Substitutions in a minibinder against ExoI

An aspartate sits in a loop of the succinoglycan biosynthesis protein ExoI from Rhodobacterales, placing a negative charge beside a patch of small and hydrophobic residues. This site is the target of an 89-residue minibinder. All structures and effects described here are predictions from models, with no experimental testing behind them.

Target sequence, possibly a single domain: MKRILTAASFILATTALAGGTYVRDADTIVVDGTPVRLNGVDAPELGTRSGRNAKRWMVNYLRGKTVTCDLNGERTYDRWVGVCYADGQDVGAAVIAAGHALDCPRYSGGRYRKLETAAAKSRLKRAGYCR

Starting binder: VPDRIVEYIVRVDREGNIYIRGRFRSGRIRLHVIPRQGPRLEEEIVAVIRDERDREELLRILENARSDEELYRLVMEWLARFLRRLAAQ

The two are predicted to dock like this:
Amino acid sequence: MKRILTAASFILATTALAGGTYVRDADTIVVDGTPVRLNGVDAPELGTRSGRNAKRWMVNYLRGKTVTCDLNGERTYDRWVGVCYADGQDVGAAVIAAGHALDCPRYSGGRYRKLETAAAKSRLKRAGYCR
Amino acid sequence: VPDRIVEYIVRVDREGNIYIRGRFRSGRIRLHVIPRQGPRLEEEIVAVIRDERDREELLRILENARSDEELYRLVMEWLARFLRRLAAQ
């Protein structure tokens, strides 16, 4: 008589990151309970497939890395504006170079423009407040 | 006058993750999150660092560590020494 073992599938929270960093969406990460809006990054809204893909990319990109954020003193209602680095690399630069966001030149001064991919420029619409 | 860090708050949670908040004279904030590289803790550690020499020592570690493993080790070793000095005062 042959026994059939059924492996139980577990749904693990994919937004949990080692090191206490939480990704709200691709342009907002929570660092030690502080929500940081990535300055100059225009990511698609979370309610879209592009936004969900960008968030997933960010979760994977930040996993296990030391994160450093410089907050510039500017606030939105619940967020601080800042620039973050993962193992020394600019997180805003990385997400834009990966094709998951566009530069927001009003706030970046155009710093990330040359990192934008052709595919992202054709697929994504830059937010009006970024002009 | 250069904008310098005037205070660090170092927190190590029960999972062993290190969180460092640096406050500049201007009011700017620098955050660090260093993922656990060692054992879990029984209790959280919170240290407030205001002494100039202590701030300079911690800043040097944060700027000069060559890997995440080295960074974690140096911060934890520094923190242990700092806390022993406070207990001896």
């Amino acid at each position: 008589m042959k026994r059939i073992l059924t492996a139980a599938s577990f749904i693990l929270a994919t937004t949990a990151l080692a090191g206490g960093t939480y990704v709200r969406d691709a342009d907002t990460i929570v660092v030690d309970g502080t929500p940081v809006r990535l300055n100059g990054v225009d990511a698609p809204e979370l309610g879209t497939r592009s936004g969900r893909n960008a968030k997933r990319w960010m979760v994977n990109y930040l996993r296990g890395k030391t994160v450093t954020c410089d907050l510039n003193g500017e606030r939105t209602y619940d967020r601080w504006v800042g620039v973050c680095y993962a193992d020394g690399q600019d997180v805003g630069a990385a997400v834009i170079a990966a094709g998951h966001a566009l530069d927001c030149p009003r706030y970046s001064g155009g710093r990330y423009r040359k990192l934008e991919t052709a595919a992202a420029k054709s697929r994504l619409k830059r937010a009006g407040y970024c002009r | 006058v250069p904008d310098r860090i005037v205070e660090y708050i170092v927190r190590v949670d029960r999972e062993g993750n290190i969180y460092i908040r640096g406050r500049f004279r201007s009011g700017r904030i620098r955050l660090h999150v260093i993922p656990r590289q060692g054992p879990r803790l029984e209790e959280e550690i919170v240290a407030v660092i205001r002494d100039e020499r202590d701030r300079e020592e911690l800043l040097r570690i944060l700027e000069n560590a060559r890997s995440d493993e080295e960074l974690y080790r140096l911060v934890m070793e520094w923190l242990a020494r700092f806390l022993r000095r406070l207990a001896a005062q």

That aspartate, target D32, forms a salt bridge with binder R11. The binder's third strand pairs with a target strand, its I29, L31 and V33 making backbone hydrogen bonds to L71, C69 and V67 respectively. Each candidate is made from, and compared with, the best design so far, called the parent. Substitutions always refer to the binder.

W78F is predicted to leave the binder's grip about as it is. Neither aromatic residue, in the second helix, makes steady contact with the target. The pose shifts, with binder Y19 gaining a hydrogen bond to the target's G20 backbone and binder P35 leaving G19. The parent stays.

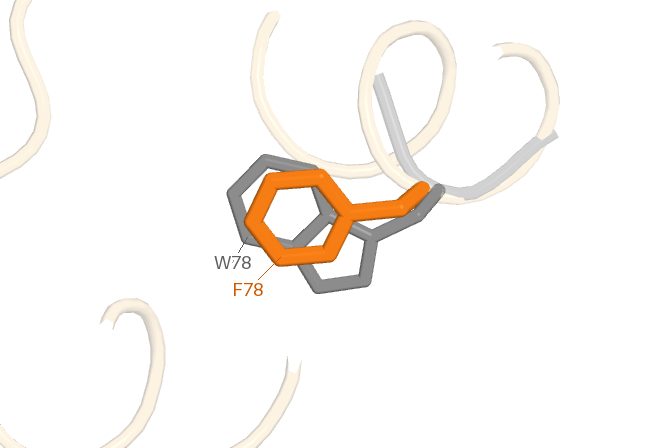
W78F, with the old binder overlaid on the new pose, the old side chain gray and the new orange; target residues, blue elsewhere, are too distant to draw. Throughout, dashed lines are the polar contacts of just the one model drawn; a bond that most other predictions lack is treated as absent in the text.

Relative to the parent, H32G gives an equivalent binder in the model. The third-strand histidine hydrogen-bonds to target T68, whereas glycine only grazes V67 and T68. That bond appears dispensable, though the substitution is not kept.

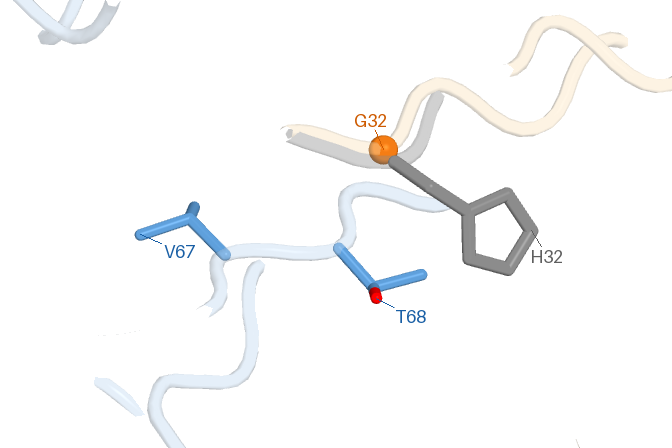
H32G beside target V67 and T68.

Variant P35W is predicted to lower affinity sharply. The loop proline rests against target G19, G64, K65 and T66. Tryptophan keeps G64 and K65, reaches T21 and bonds to the K65 backbone, but the pose moves, and binder N17 and Y19 lose target G19 and G20 respectively. The large ring probably does not fit without displacing its neighbors.

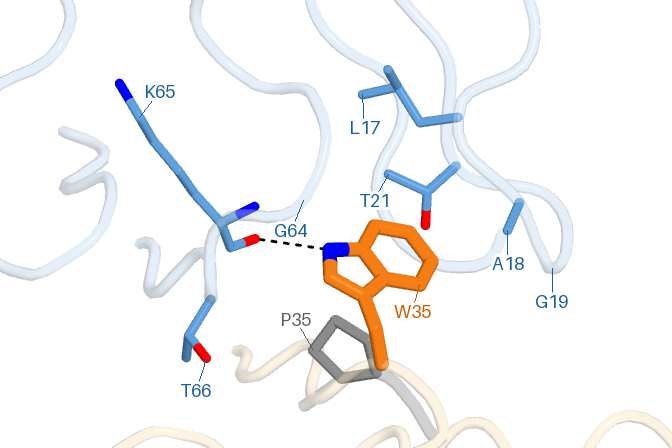
P35W among target G19, T21, G64, K65 and T66.

N17H tightens the modelled hold on the target. Asparagine in the second strand touches only target G19, while histidine covers both G19 and G20. Glycines leave their backbone exposed, and a flat ring plausibly lies well against it. This candidate becomes the parent.

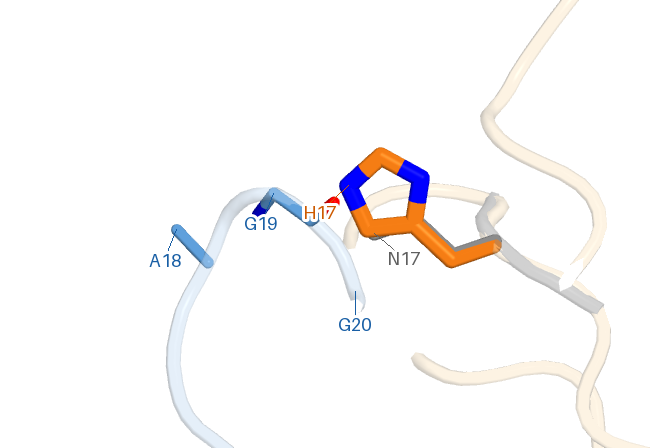
N17H near target A18, G19 and G20.

Compared with this new parent, I29V/E42I makes a poorer predicted binder. Valine retains isoleucine's backbone bond and side-chain contact with target L71, and loop position 42 has no steady contact either way. The pose shifts, but the contacts do not explain the loss or assign it to either substitution.

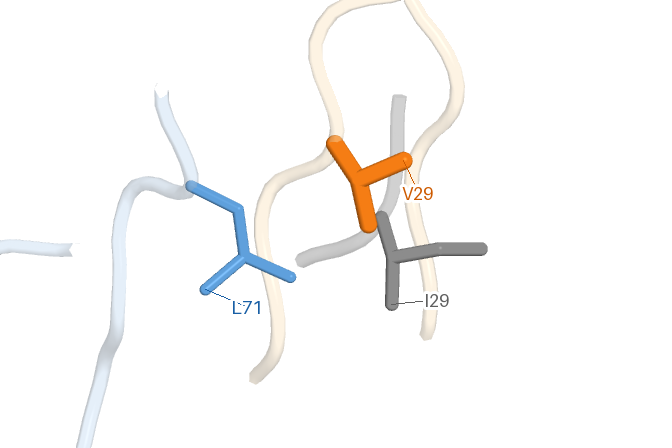
I29V next to target L71.

A47P/D68E is predicted to be strongly affinity-lowering. In the second helix, D68 hydrogen-bonds to target T66 while lying near the like-charged D87. Glutamate loses the bond and keeps the unfavorable pairing, in a shifted pose. Position 47 makes no steady target contact, but proline lacks an amide hydrogen and may disrupt the fourth strand. Either change could be responsible.

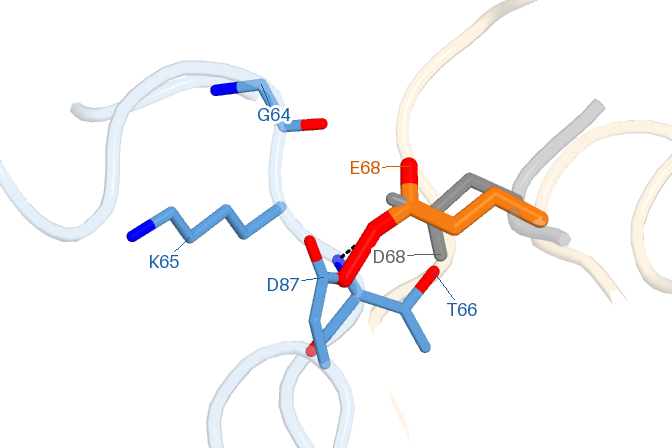
D68E with target T66 and D87.

H32N/I45Y loosens the computed hold. Asparagine preserves the hydrogen bond to target T68, while tyrosine in the fourth strand gives up isoleucine's contact with target R3. Since position 32 tolerates even glycine, I45Y is the likelier cause, although it is not tested alone.

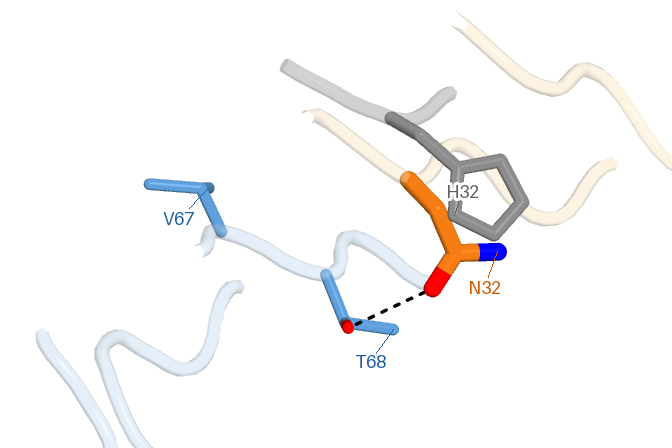
H32N beside target V67 and T68.

Against the parent, H17N/E43A yields a weaker predicted binder. The restored asparagine only brushes target G19, where histidine covers G19 and G20, and alanine drops the contact of loop residue E43 with target K2. The pose also moves. The result agrees with the earlier benefit of histidine, but E43A may contribute.

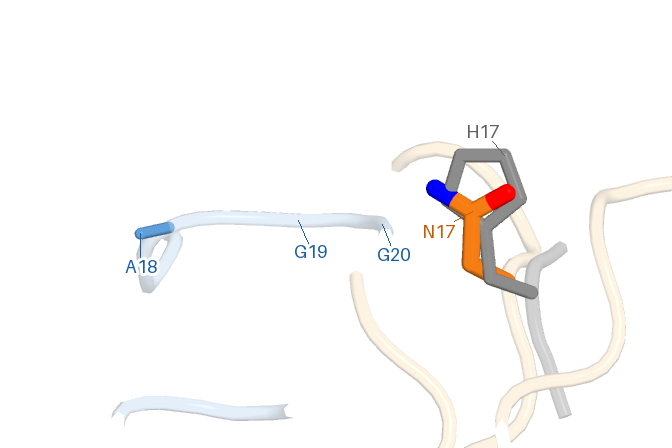
H17N near target A18, G19 and G20.

Variant Y19F/L31T shows a large drop in modelled affinity. Phenylalanine, in the second strand, still lies against target G20 and D32. Threonine keeps the backbone bond to C69 but loses leucine's contacts with target V31, T34 and L71, and the pose shifts. A short, polar side chain probably leaves this largely hydrophobic patch uncovered, though the missing tyrosine hydroxyl could also matter.

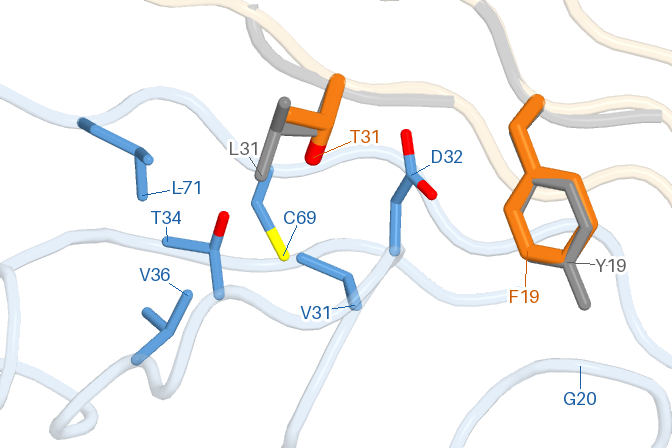
Y19F/L31T with target G20, V31, D32, T34, C69 and L71.

Y19N leaves the predicted grip far looser. Tyrosine spans target G20 and D32, whereas asparagine makes no steady contact, and in the altered pose binder H17 loses target G19 too. This single substitution suggests that the ring both covers the target and helps seat the neighboring histidine.

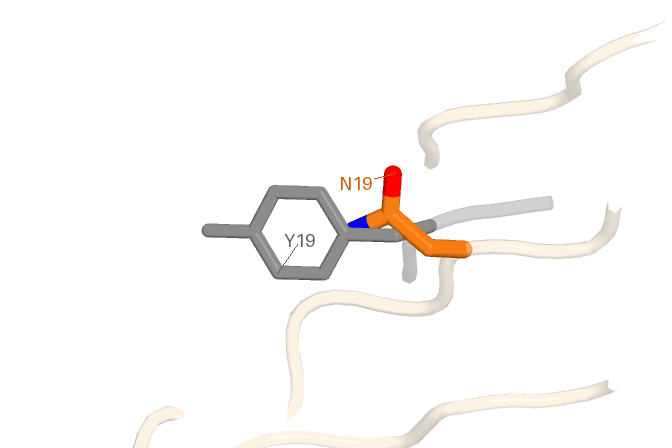
Y19N, with no target residue close enough to draw.

L86V produces a binder expected to match the parent. This second-helix position has no steady target contact with either side chain, so trimming it seems to matter little despite a shift in pose. The parent is retained.

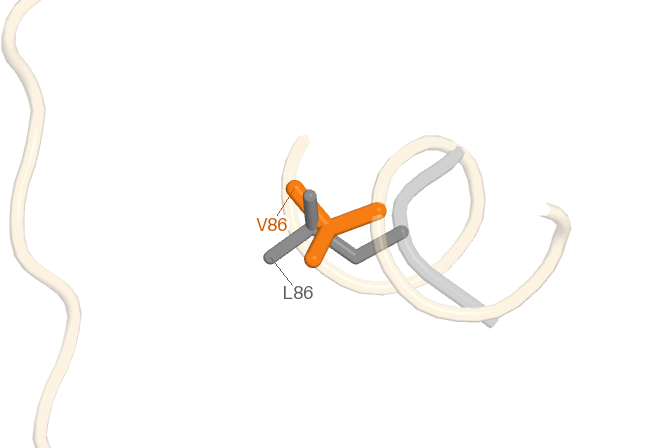
L86V, with no target residue near enough to show.

Variant E42Q is predicted to preserve affinity. Neither loop residue engages the target steadily, although the pose moves and binder P35 picks up target T66. The negative charge at 42 seems unnecessary, and the substitution is not carried forward.

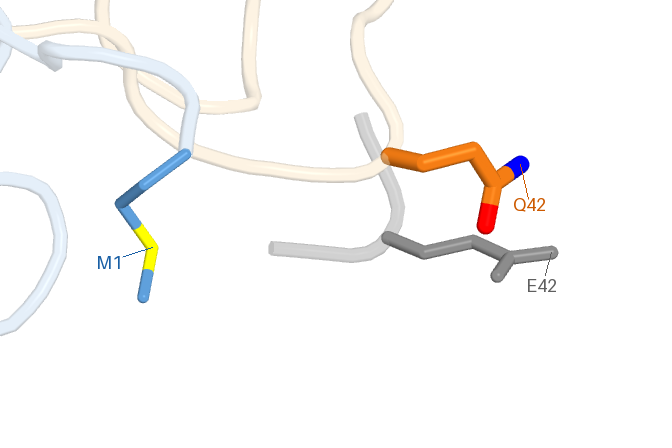
E42Q with target M1.

A47G leaves the modelled hold essentially unchanged, and the parent stands. Neither residue contacts the target steadily. Alanine's methyl group is apparently expendable, which does not settle whether proline is tolerated here.

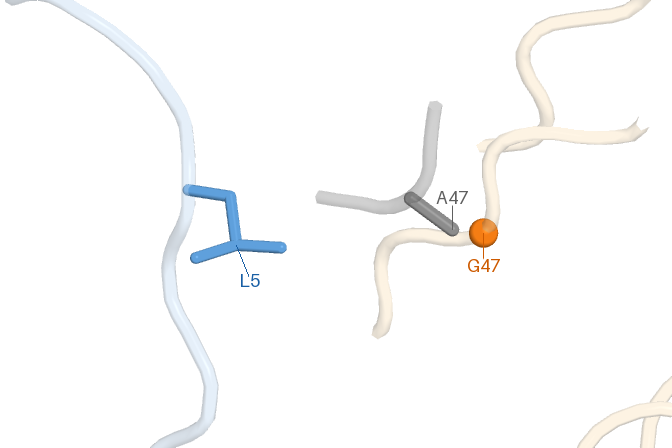
A47G with target L5.

Relative to the parent, I29Y/D68N makes a better predicted binder. Tyrosine keeps the backbone bond and packing with target L71. Asparagine keeps the hydrogen bond to target T66 and adds one to D87, replacing a like-charge pairing. As the pose adjusts, binder R21 forms a salt bridge with target D32 and binder R28 meets N72. Relief of repulsion is an attractive explanation, but neither substitution is isolated. Both pass into the new parent.

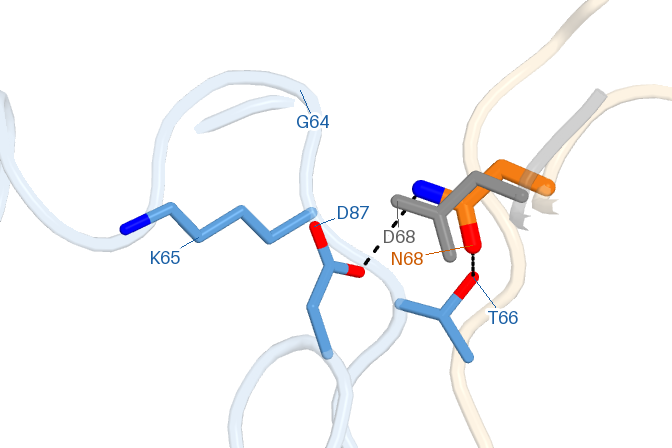
D68N with target T66 and D87.

Variant Y29L/L31M is affinity-preserving in the model and is not adopted. Leucine holds tyrosine's contacts with target L71, while methionine covers V31, T34 and L71 and keeps the backbone bond to C69. Position 29 thus seems not to need a ring, and methionine, unlike threonine, appears long and hydrophobic enough for position 31.

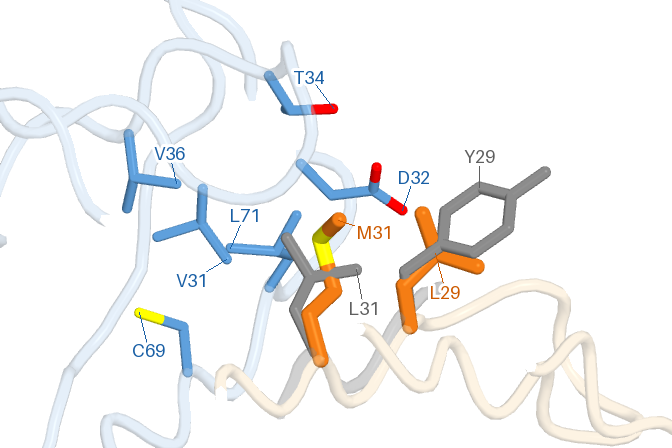
Y29L/L31M with target V31, T34, C69 and L71.

P35N keeps the predicted grip level with the parent's. Proline's packing against target G19, G64 and K65 gives way to hydrogen bonds with the G20 and K65 backbones. Elsewhere, binder L71 gains target T66, while binder N68 loses its bond to D87. A compact polar residue apparently fits this loop, but proline is kept.

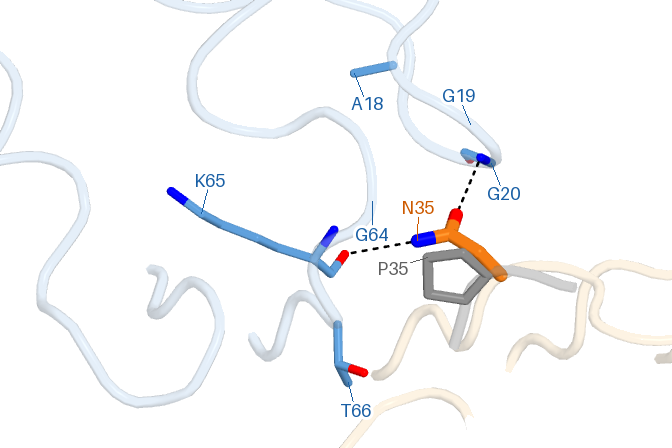
P35N among target G19, G20, G64 and K65.

V33L gives a binder computed to be equivalent to the parent. The backbone bond to target V67 survives, while the side chain moves from G20 and V31 to T21 and V67. In the shifted pose, binder H17 loses target G20 and R21 loses its salt bridge to D32. The new packing may offset these losses, and valine stays.

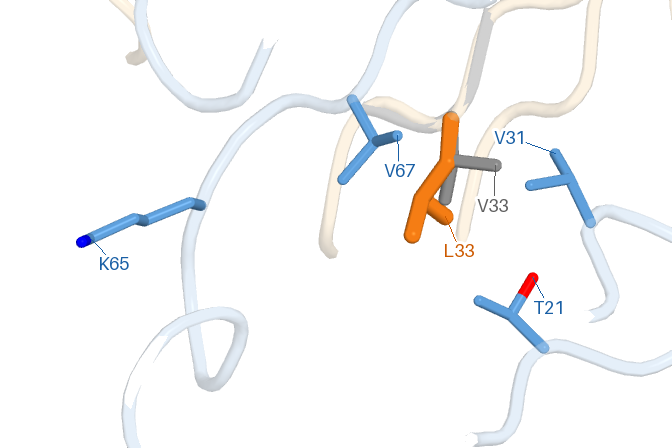
V33L with target T21, V31 and V67.

Variant P35Y is predicted to lower affinity greatly. Of proline's target partners G19, G64 and K65, tyrosine retains only G64. The pose shifts, bringing binder Y19 to target G19 and Y29 to W80, but separating H17 from G20 and breaking the R21 salt bridge to D32. As with tryptophan, a bulky ring seems to push the binder out of place.

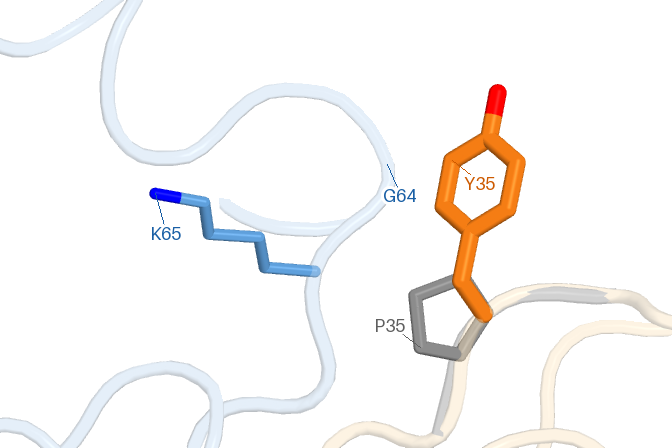
P35Y beside target G64 and K65.

The best design overall carries N17H/I29Y/D68N. It is predicted to bind far better than the starting binder, and its interface is modelled with confidence.

Final binder: VPDRIVEYIVRVDREGHIYIRGRFRSGRYRLHVIPRQGPRLEEEIVAVIRDERDREELLRILENARSNEELYRLVMEWLARFLRRLAAQ

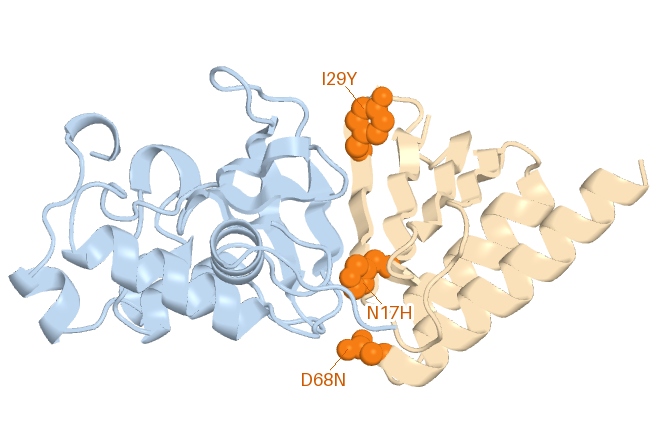
The final complex, with the target pale blue, the binder pale orange and the side chains that differ from the start as orange spheres.

The predictions favor a binder whose positions 29, 31 and 33 pair through their backbones with target L71, C69 and V67 and carry hydrophobic side chains. Tyrosine or leucine serves at 29, leucine or methionine at 31, and valine or leucine at 33. Rings are favored over the target's glycines, with histidine at 17 and tyrosine at 19. Position 35 suits a compact residue such as proline or asparagine. In the best model, binder R11 and R21 pair with target D32 and R30 with D70, though none is varied. Neutral asparagine at 68 complements target T66 and D87, with the caveat that its benefit is seen only together with I29Y.

The models argue against bulky aromatics at 35 and asparagine at 17 or 19. Less certainly, because they appear only in pairs, they disfavor threonine at 31, glutamate at 68 and proline at 47. Single substitutions at binder positions 32, 42, 78 and 86, and glycine at 47, make little predicted difference.